# Nanobody mutations against an Ig-like domain from Araneoidea

The starting design is a nanobody that lies along the strands of its target, an Ig-like domain-containing protein from Araneoidea.

Target sequence: MKTVQFECEAKGSRPPAIISWRKGSYKLKNAETRVSAQGNVTTSTLTITATSDDNGKFLYCQADNPAIPGSAIEDGWKLDVHCR

Starting nanobody: QVQLQESGGGLVMTGGSLRLSCAVSGRSIDDYNFAWFRQAPGKEREFVSGMRASGSMRYSADSVKDRFTISRDKTKNTVYLQMNSLKPEDTAVYYCAAISDKTGTASIYADKFDYWGQGTQVTVSS

In silico complex, binder last:
């Protein structure tokens, strides 16, 4: 069982992007968010304690410009958790 | 093919800072996911921090949270590890590792990375 901090960065959004996280189909709620001084870079940080149930699930971050409906883009990684 | 060379290690006092560099030759850093690992005497290599080739996602071991930051500079084709608030338990040989970005997988396991540098020693004294 390993605890890992993930960060997702969205650049170029004005107003600042809203970043949300999903593991498989489940929305995660425990992320912290920082916005750059110029308001154009948003960074969200999420800490996960990975278990064997997470192996093969995708962790997604979604960045959304709140002024533009339908503007969301996603990036995701497949989790590699070695356990029996 | 791709070659990795670490530099920037050395002796530093507790609370100090170092920046490690991983110079990448033979291929562009845009094609690879990178990670830093470290190995203290008598221990297995352990994951420190990694980043996706896209630059949008990074991940780190909880033990270095808020102290170490992985980054890259495409114009220098170089990956960095900024290490702040160093502690004696950070003493280790630090390795840069890479794997093709085509896997799309976040791994903390050394055996999942195909390319390795030779390592640079970091020693943190009290």
């Amino acid at each position: 069982m390993k605890t890992v901090q993930f960060e997702c960065e969205a650049k170029g959004s004005r107003p600042p992007a809203i970043i949300s996280w999903r593991k498989g189909s489940y929305k995660l709620k425990n992320a912290e968010t920082r916005v750059s001084a110029q308001g154009n870079v948003t960074t969200s940080t999420l800490t996960i304690t990975a278990t064997s149930d997470d192996n093969g699930k995708f962790l997604y971050c979604q960045a959304d410009n709140p002024a533009i409906p339908g503007s969301a883009i996603e990036d995701g990684w497949k989790l590699d958790v070695h356990c029996r | 093919q791709v070659q990795l060379q670490e530099s920037g290690g050395g002796l530093v006092m507790t609370g100090g800072s170092l920046r490690l560099s991983c110079a990448v030759s033979g291929r562009s850093i845009d094609d690879y996911n990178f990670a830093w690992f470290r190995q203290a005497p008598g221990k297995e290599r352990e994951f420190v921090s990694g980043m996706r080739a896209s630059g949008s996602m990074r991940y780190s071991a909880d033990s270095v949270k808020d102290r170490f930051t992985i980054s890259r500079d495409k114009t220098k084709n170089t990956v960095y590890l900024q290490m702040n608030s160093l502690k004696p338990e950070d003493t280790a040989v630090y390795y840069c590792a890479a794997i093709s970005d085509k896997t799309g997988t976040a791994s903390i396991y050394a055996d999942k990375f195909d390319y390795w540098g030779q390592g640079t020693q970091v020693t943190v004294s009290s």

Numbering runs sequentially along each chain, without an antibody scheme. Every structure here, and every gain, loss or tie, is computed rather than measured.

The binder's CDR2 and adjoining framework pair backbone to backbone with target T3, Q5, E7 and E9, while CDR3 pairs with target K78 and D80. Each variant mutates the baseline, the best binder so far.

## 1. What does Y59F do in CDR2?

Result: The variant is inferior by the score. Binder Y59 packs against target V4, F6 and W77. Phenylalanine removes only the hydroxyl, yet the model finds no reliable placement, so there are no new contacts to interpret.

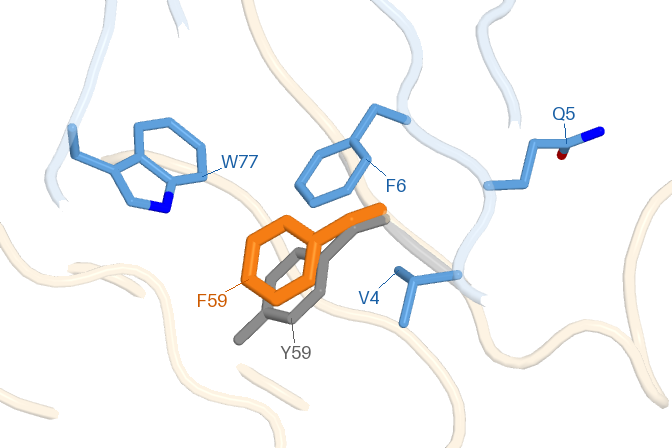
Y59F beside target V4, Q5, F6 and W77, with the old side chain gray, the new one orange and target residues blue. Only one of the repeated predictions is pictured each time, with dashes for its possible hydrogen bonds; a bond that most other predictions lack is treated as absent in the text.

## 2. How does Y109R fare in CDR3?

Result: The score is essentially unchanged, and the baseline stays. Tyrosine rests on target D80, V81 and H82 and hydrogen-bonds to the H82 backbone. Arginine trades these contacts for a salt bridge with D80, perhaps offset by repulsion from the target's nearby R84.

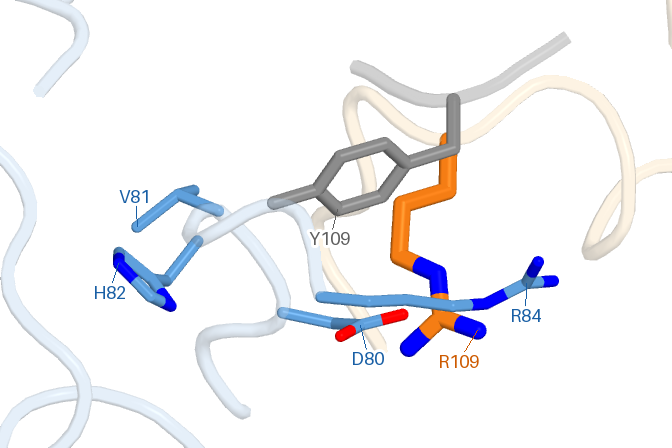
Y109R with target D80, V81, H82 and R84.

## 3. What follows from G55K in CDR2?

Result: This variant ties with the baseline and is not kept. Glycine only grazes target E9. Lysine lies against target D75 without forming a salt bridge, while binder S56 loses its hydrogen bond to D75, possibly an even exchange.

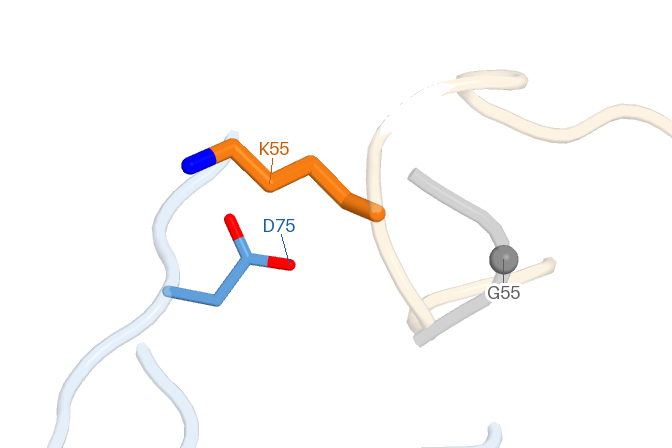
G55K next to target D75.

## 4. What happens with Y109H?

Result: The variant is superior by the score and becomes the baseline. Histidine keeps the hydrogen bond to the target's H82 backbone and packs on D80 and R84. Binder I108 gains a backbone bond with target D80, and binder A106 reaches target F6. A compact, largely neutral ring may let CDR3 settle without arginine's repulsion.

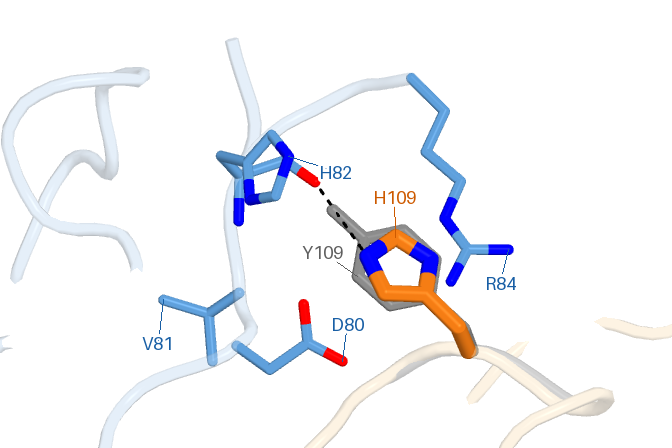
Y109H among target D80, V81, H82 and R84.

## 5. What is the effect of A106E in CDR3?

Result: By the score, it is far inferior. Alanine sits against target F6 and W77 and pairs with the backbone of K78 and D80. Glutamate loses the F6 contact and that pairing, though it hydrogen-bonds to the K78 backbone. A longer, charged side chain probably fits poorly in this aromatic spot.

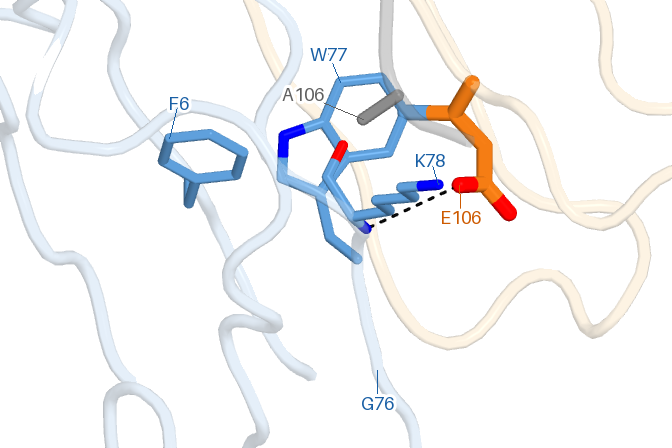
A106E near target F6, G76, W77 and K78.

## 6. How does R52S in CDR2 compare?

Result: It scores about level, so arginine stays. R52 forms a salt bridge with target D75, hydrogen-bonds to the G76 backbone and packs on W77. Serine still touches W77 and hydrogen-bonds to D75, suggesting that a neutral polar group can stand in for the charge.

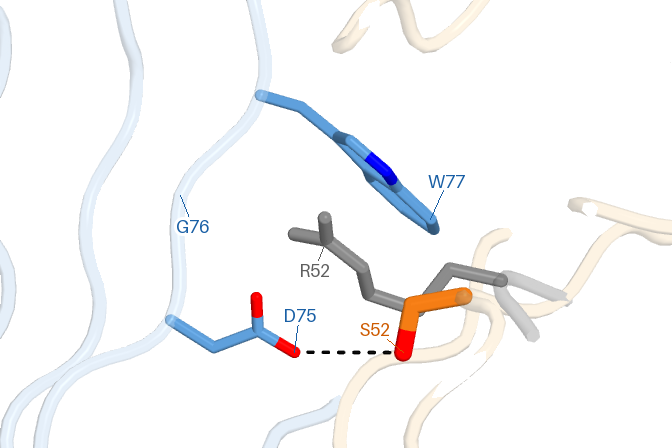
R52S with target D75, G76 and W77.

## 7. What do R52F and S107G do together?

Result: The pair is far inferior by the score. Phenylalanine keeps the contact with target W77 but cannot hydrogen-bond to D75 or G76. In CDR3, glycine gives up serine's hydrogen bond to target D80. Two target aspartates lose partners at once, so this variant cannot assign the blame.

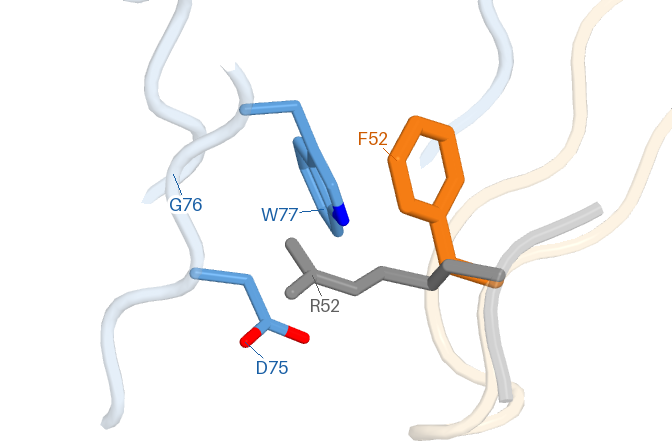
R52F beside target D75, G76 and W77.

## 8. Where does S56R in CDR2 lead?

Result: Superior by the score, this variant is the new baseline. The backbone pairing with target E9 persists, and serine's hydrogen bond to target D75 becomes a salt bridge. A positive charge plausibly suits this acidic patch, even though binder R58 now lies near the like-charged target R34.

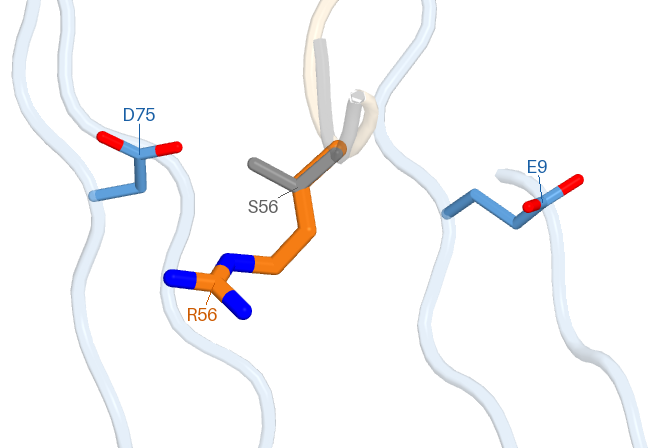
S56R with target E9 and D75.

## 9. What does D30S do in CDR1?

Result: The variant is inferior by the score and is dropped. Neither aspartate nor serine makes lasting contact with the target. Binder R52 and I108 gain packing on target D75 and K2 respectively, but the contacts do not explain the decline.

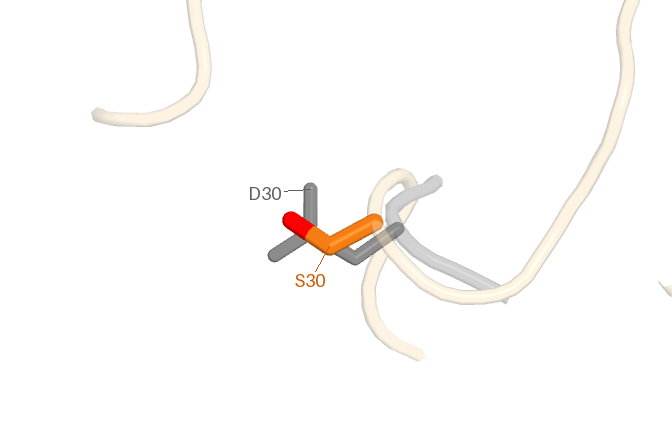
D30S, with no target residue near enough to draw.

## 10. How do R52K and Y59F fare together?

Result: The score is about the same, and neither mutation is kept. Lysine preserves the salt bridge with target D75 and the packing on W77, but loses the bond to G76. Phenylalanine retains tyrosine's contacts with target V4, F6 and W77 and adds V81. Both mutations largely conserve the local chemistry.

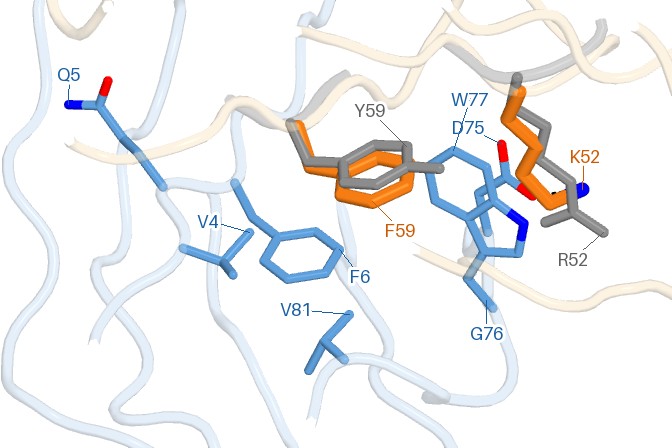
Y59F and R52K with target V4, F6, D75, W77 and V81.

## 11. What does Y59F alone do on this baseline?

Result: It proves far inferior by the score. The ring still packs on target V4, F6 and W77, although binder A106 loses contact with F6. That small change hardly explains so large a drop.

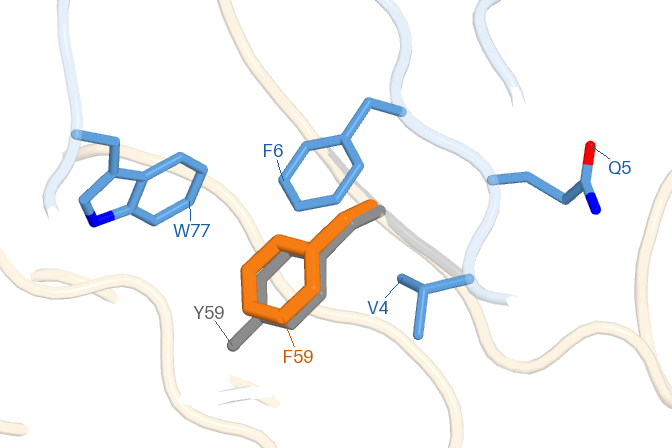
Y59F against target V4, Q5, F6 and W77.

## 12. What happens when Y59F comes with F113W in CDR3?

Result: The combination is superior by the score, and both mutations enter the baseline. F59 touches the same three target residues as tyrosine, and binder R52 gains packing on target D75. Neither residue at binder position 113 makes steady target contact. Since Y59F alone falls well short on the same baseline, F113W makes the difference here, perhaps because the larger ring supports CDR3 from within.

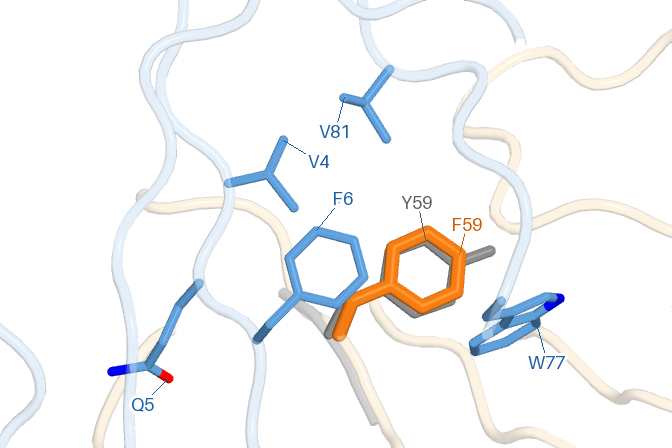
Y59F with target V4, Q5, F6, W77 and V81.

## 13. What comes of R58N in CDR2 with I108W in CDR3?

Result: This variant is far inferior by the score. In the baseline, R58 forms salt bridges with target E7 and E9, and I108 packs on target V81 while pairing with the D80 backbone. The variant has no dependable pose. Lost charge, added bulk or both could be responsible.

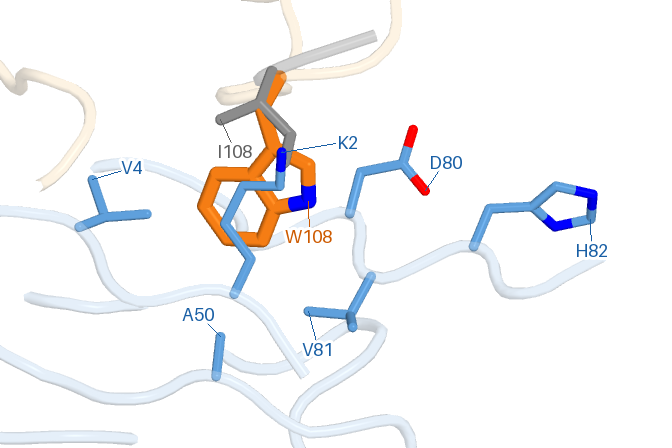
I108W near target K2, V4, D80, V81 and H82.

## 14. What does R52F do by itself?

Result: The score marks it as far inferior. Phenylalanine packs on target W77 but loses arginine's bonds to D75 and G76, and binder S54 also loses its hydrogen bond to D75. Since serine and lysine are tolerated on earlier baselines, the likely need is a polar partner for D75.

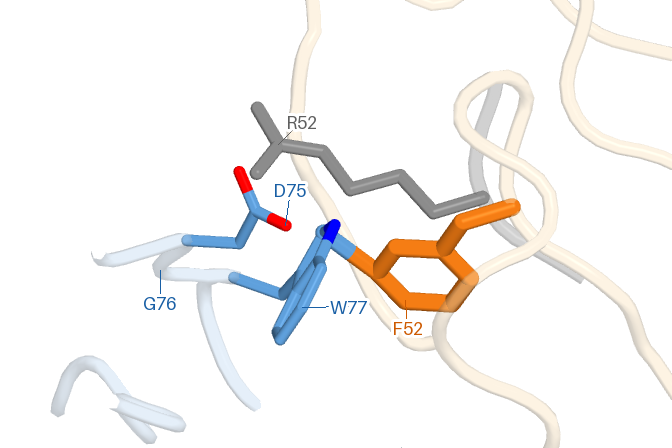
R52F facing target D75, G76 and W77.

## 15. How does the pairing of R56S and H109Y compare?

Result: Restoring these starting residues is far inferior by the score. The salt bridge from position 56 to target D75 reverts to a hydrogen bond. Tyrosine touches more target residues than histidine but lacks its bond to the H82 backbone. The loss agrees with the earlier separate gains at both positions.

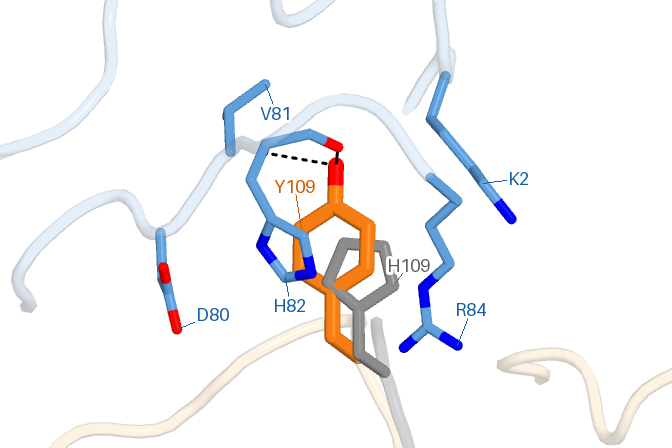
H109Y with target K2, D80, V81, H82 and R84.

## 16. What do H109Y and D111E do in CDR3?

Result: Together they are far inferior by the score. Tyrosine keeps the bond to the target's H82 backbone but leaves R84. Glutamate, despite matching aspartate's charge, loses the salt bridge with R84 and only brushes H82. Binder I108 also loses its pairing with target D80. Geometry seems to matter, though neither mutation is isolated.

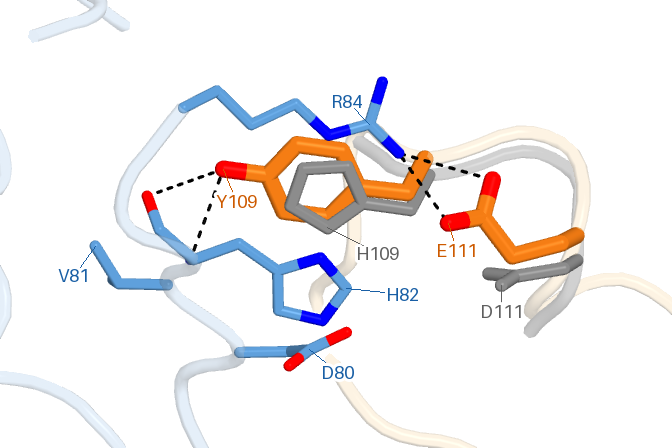
H109Y and D111E beside target D80, V81, H82 and R84.

## 17. What follows from R56N with S107M?

Result: By the score, the variant is far inferior and is discarded. Asparagine cannot reproduce arginine's salt bridge with target D75, and methionine lacks the hydroxyl that bonds to target D80. No trustworthy pose emerges, so either loss remains only a possible cause.

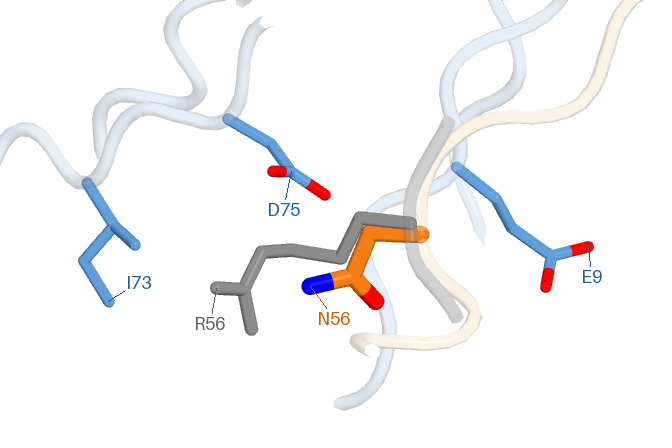
R56N near target E9, I73 and D75.

## What does this target want from a binder?

The best design is variant 12, carrying S56R, Y59F, Y109H and F113W. It is far superior to the start by the score, and its interface is predicted with confidence.

Final nanobody: QVQLQESGGGLVMTGGSLRLSCAVSGRSIDDYNFAWFRQAPGKEREFVSGMRASGRMRFSADSVKDRFTISRDKTKNTVYLQMNSLKPEDTAVYYCAAISDKTGTASIHADKWDYWGQGTQVTVSS

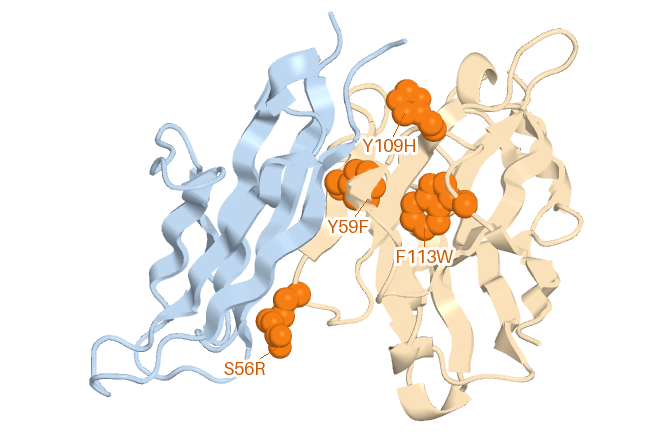
The whole final complex, with the target pale blue, the binder pale orange and side chains that differ from the start as orange spheres.

The predictions favor backbone pairing on two fronts: binder R56, R58 and S60 with target E9, E7 and Q5, and binder A106 and I108 with target K78 and D80.

The target's acidic E7, E9 and D75 are best met by arginine at binder position 56 and a polar or basic residue at 52, with R58 retained. Target V4, F6 and W77 take an aromatic ring at 59, with a small alanine at 106 beside F6 and W77. Phenylalanine at 59 comes out ahead only alongside W113. Around target D80, H82 and R84, the predictions favor histidine at 109 and keeping S107 and D111, though those two are never mutated alone.

They argue against phenylalanine at 52, glutamate at 106 and Y59F by itself. Binder positions 30 and 113 also affect the predicted outcome without steady target contact, so residues outside the interface should not be assumed neutral.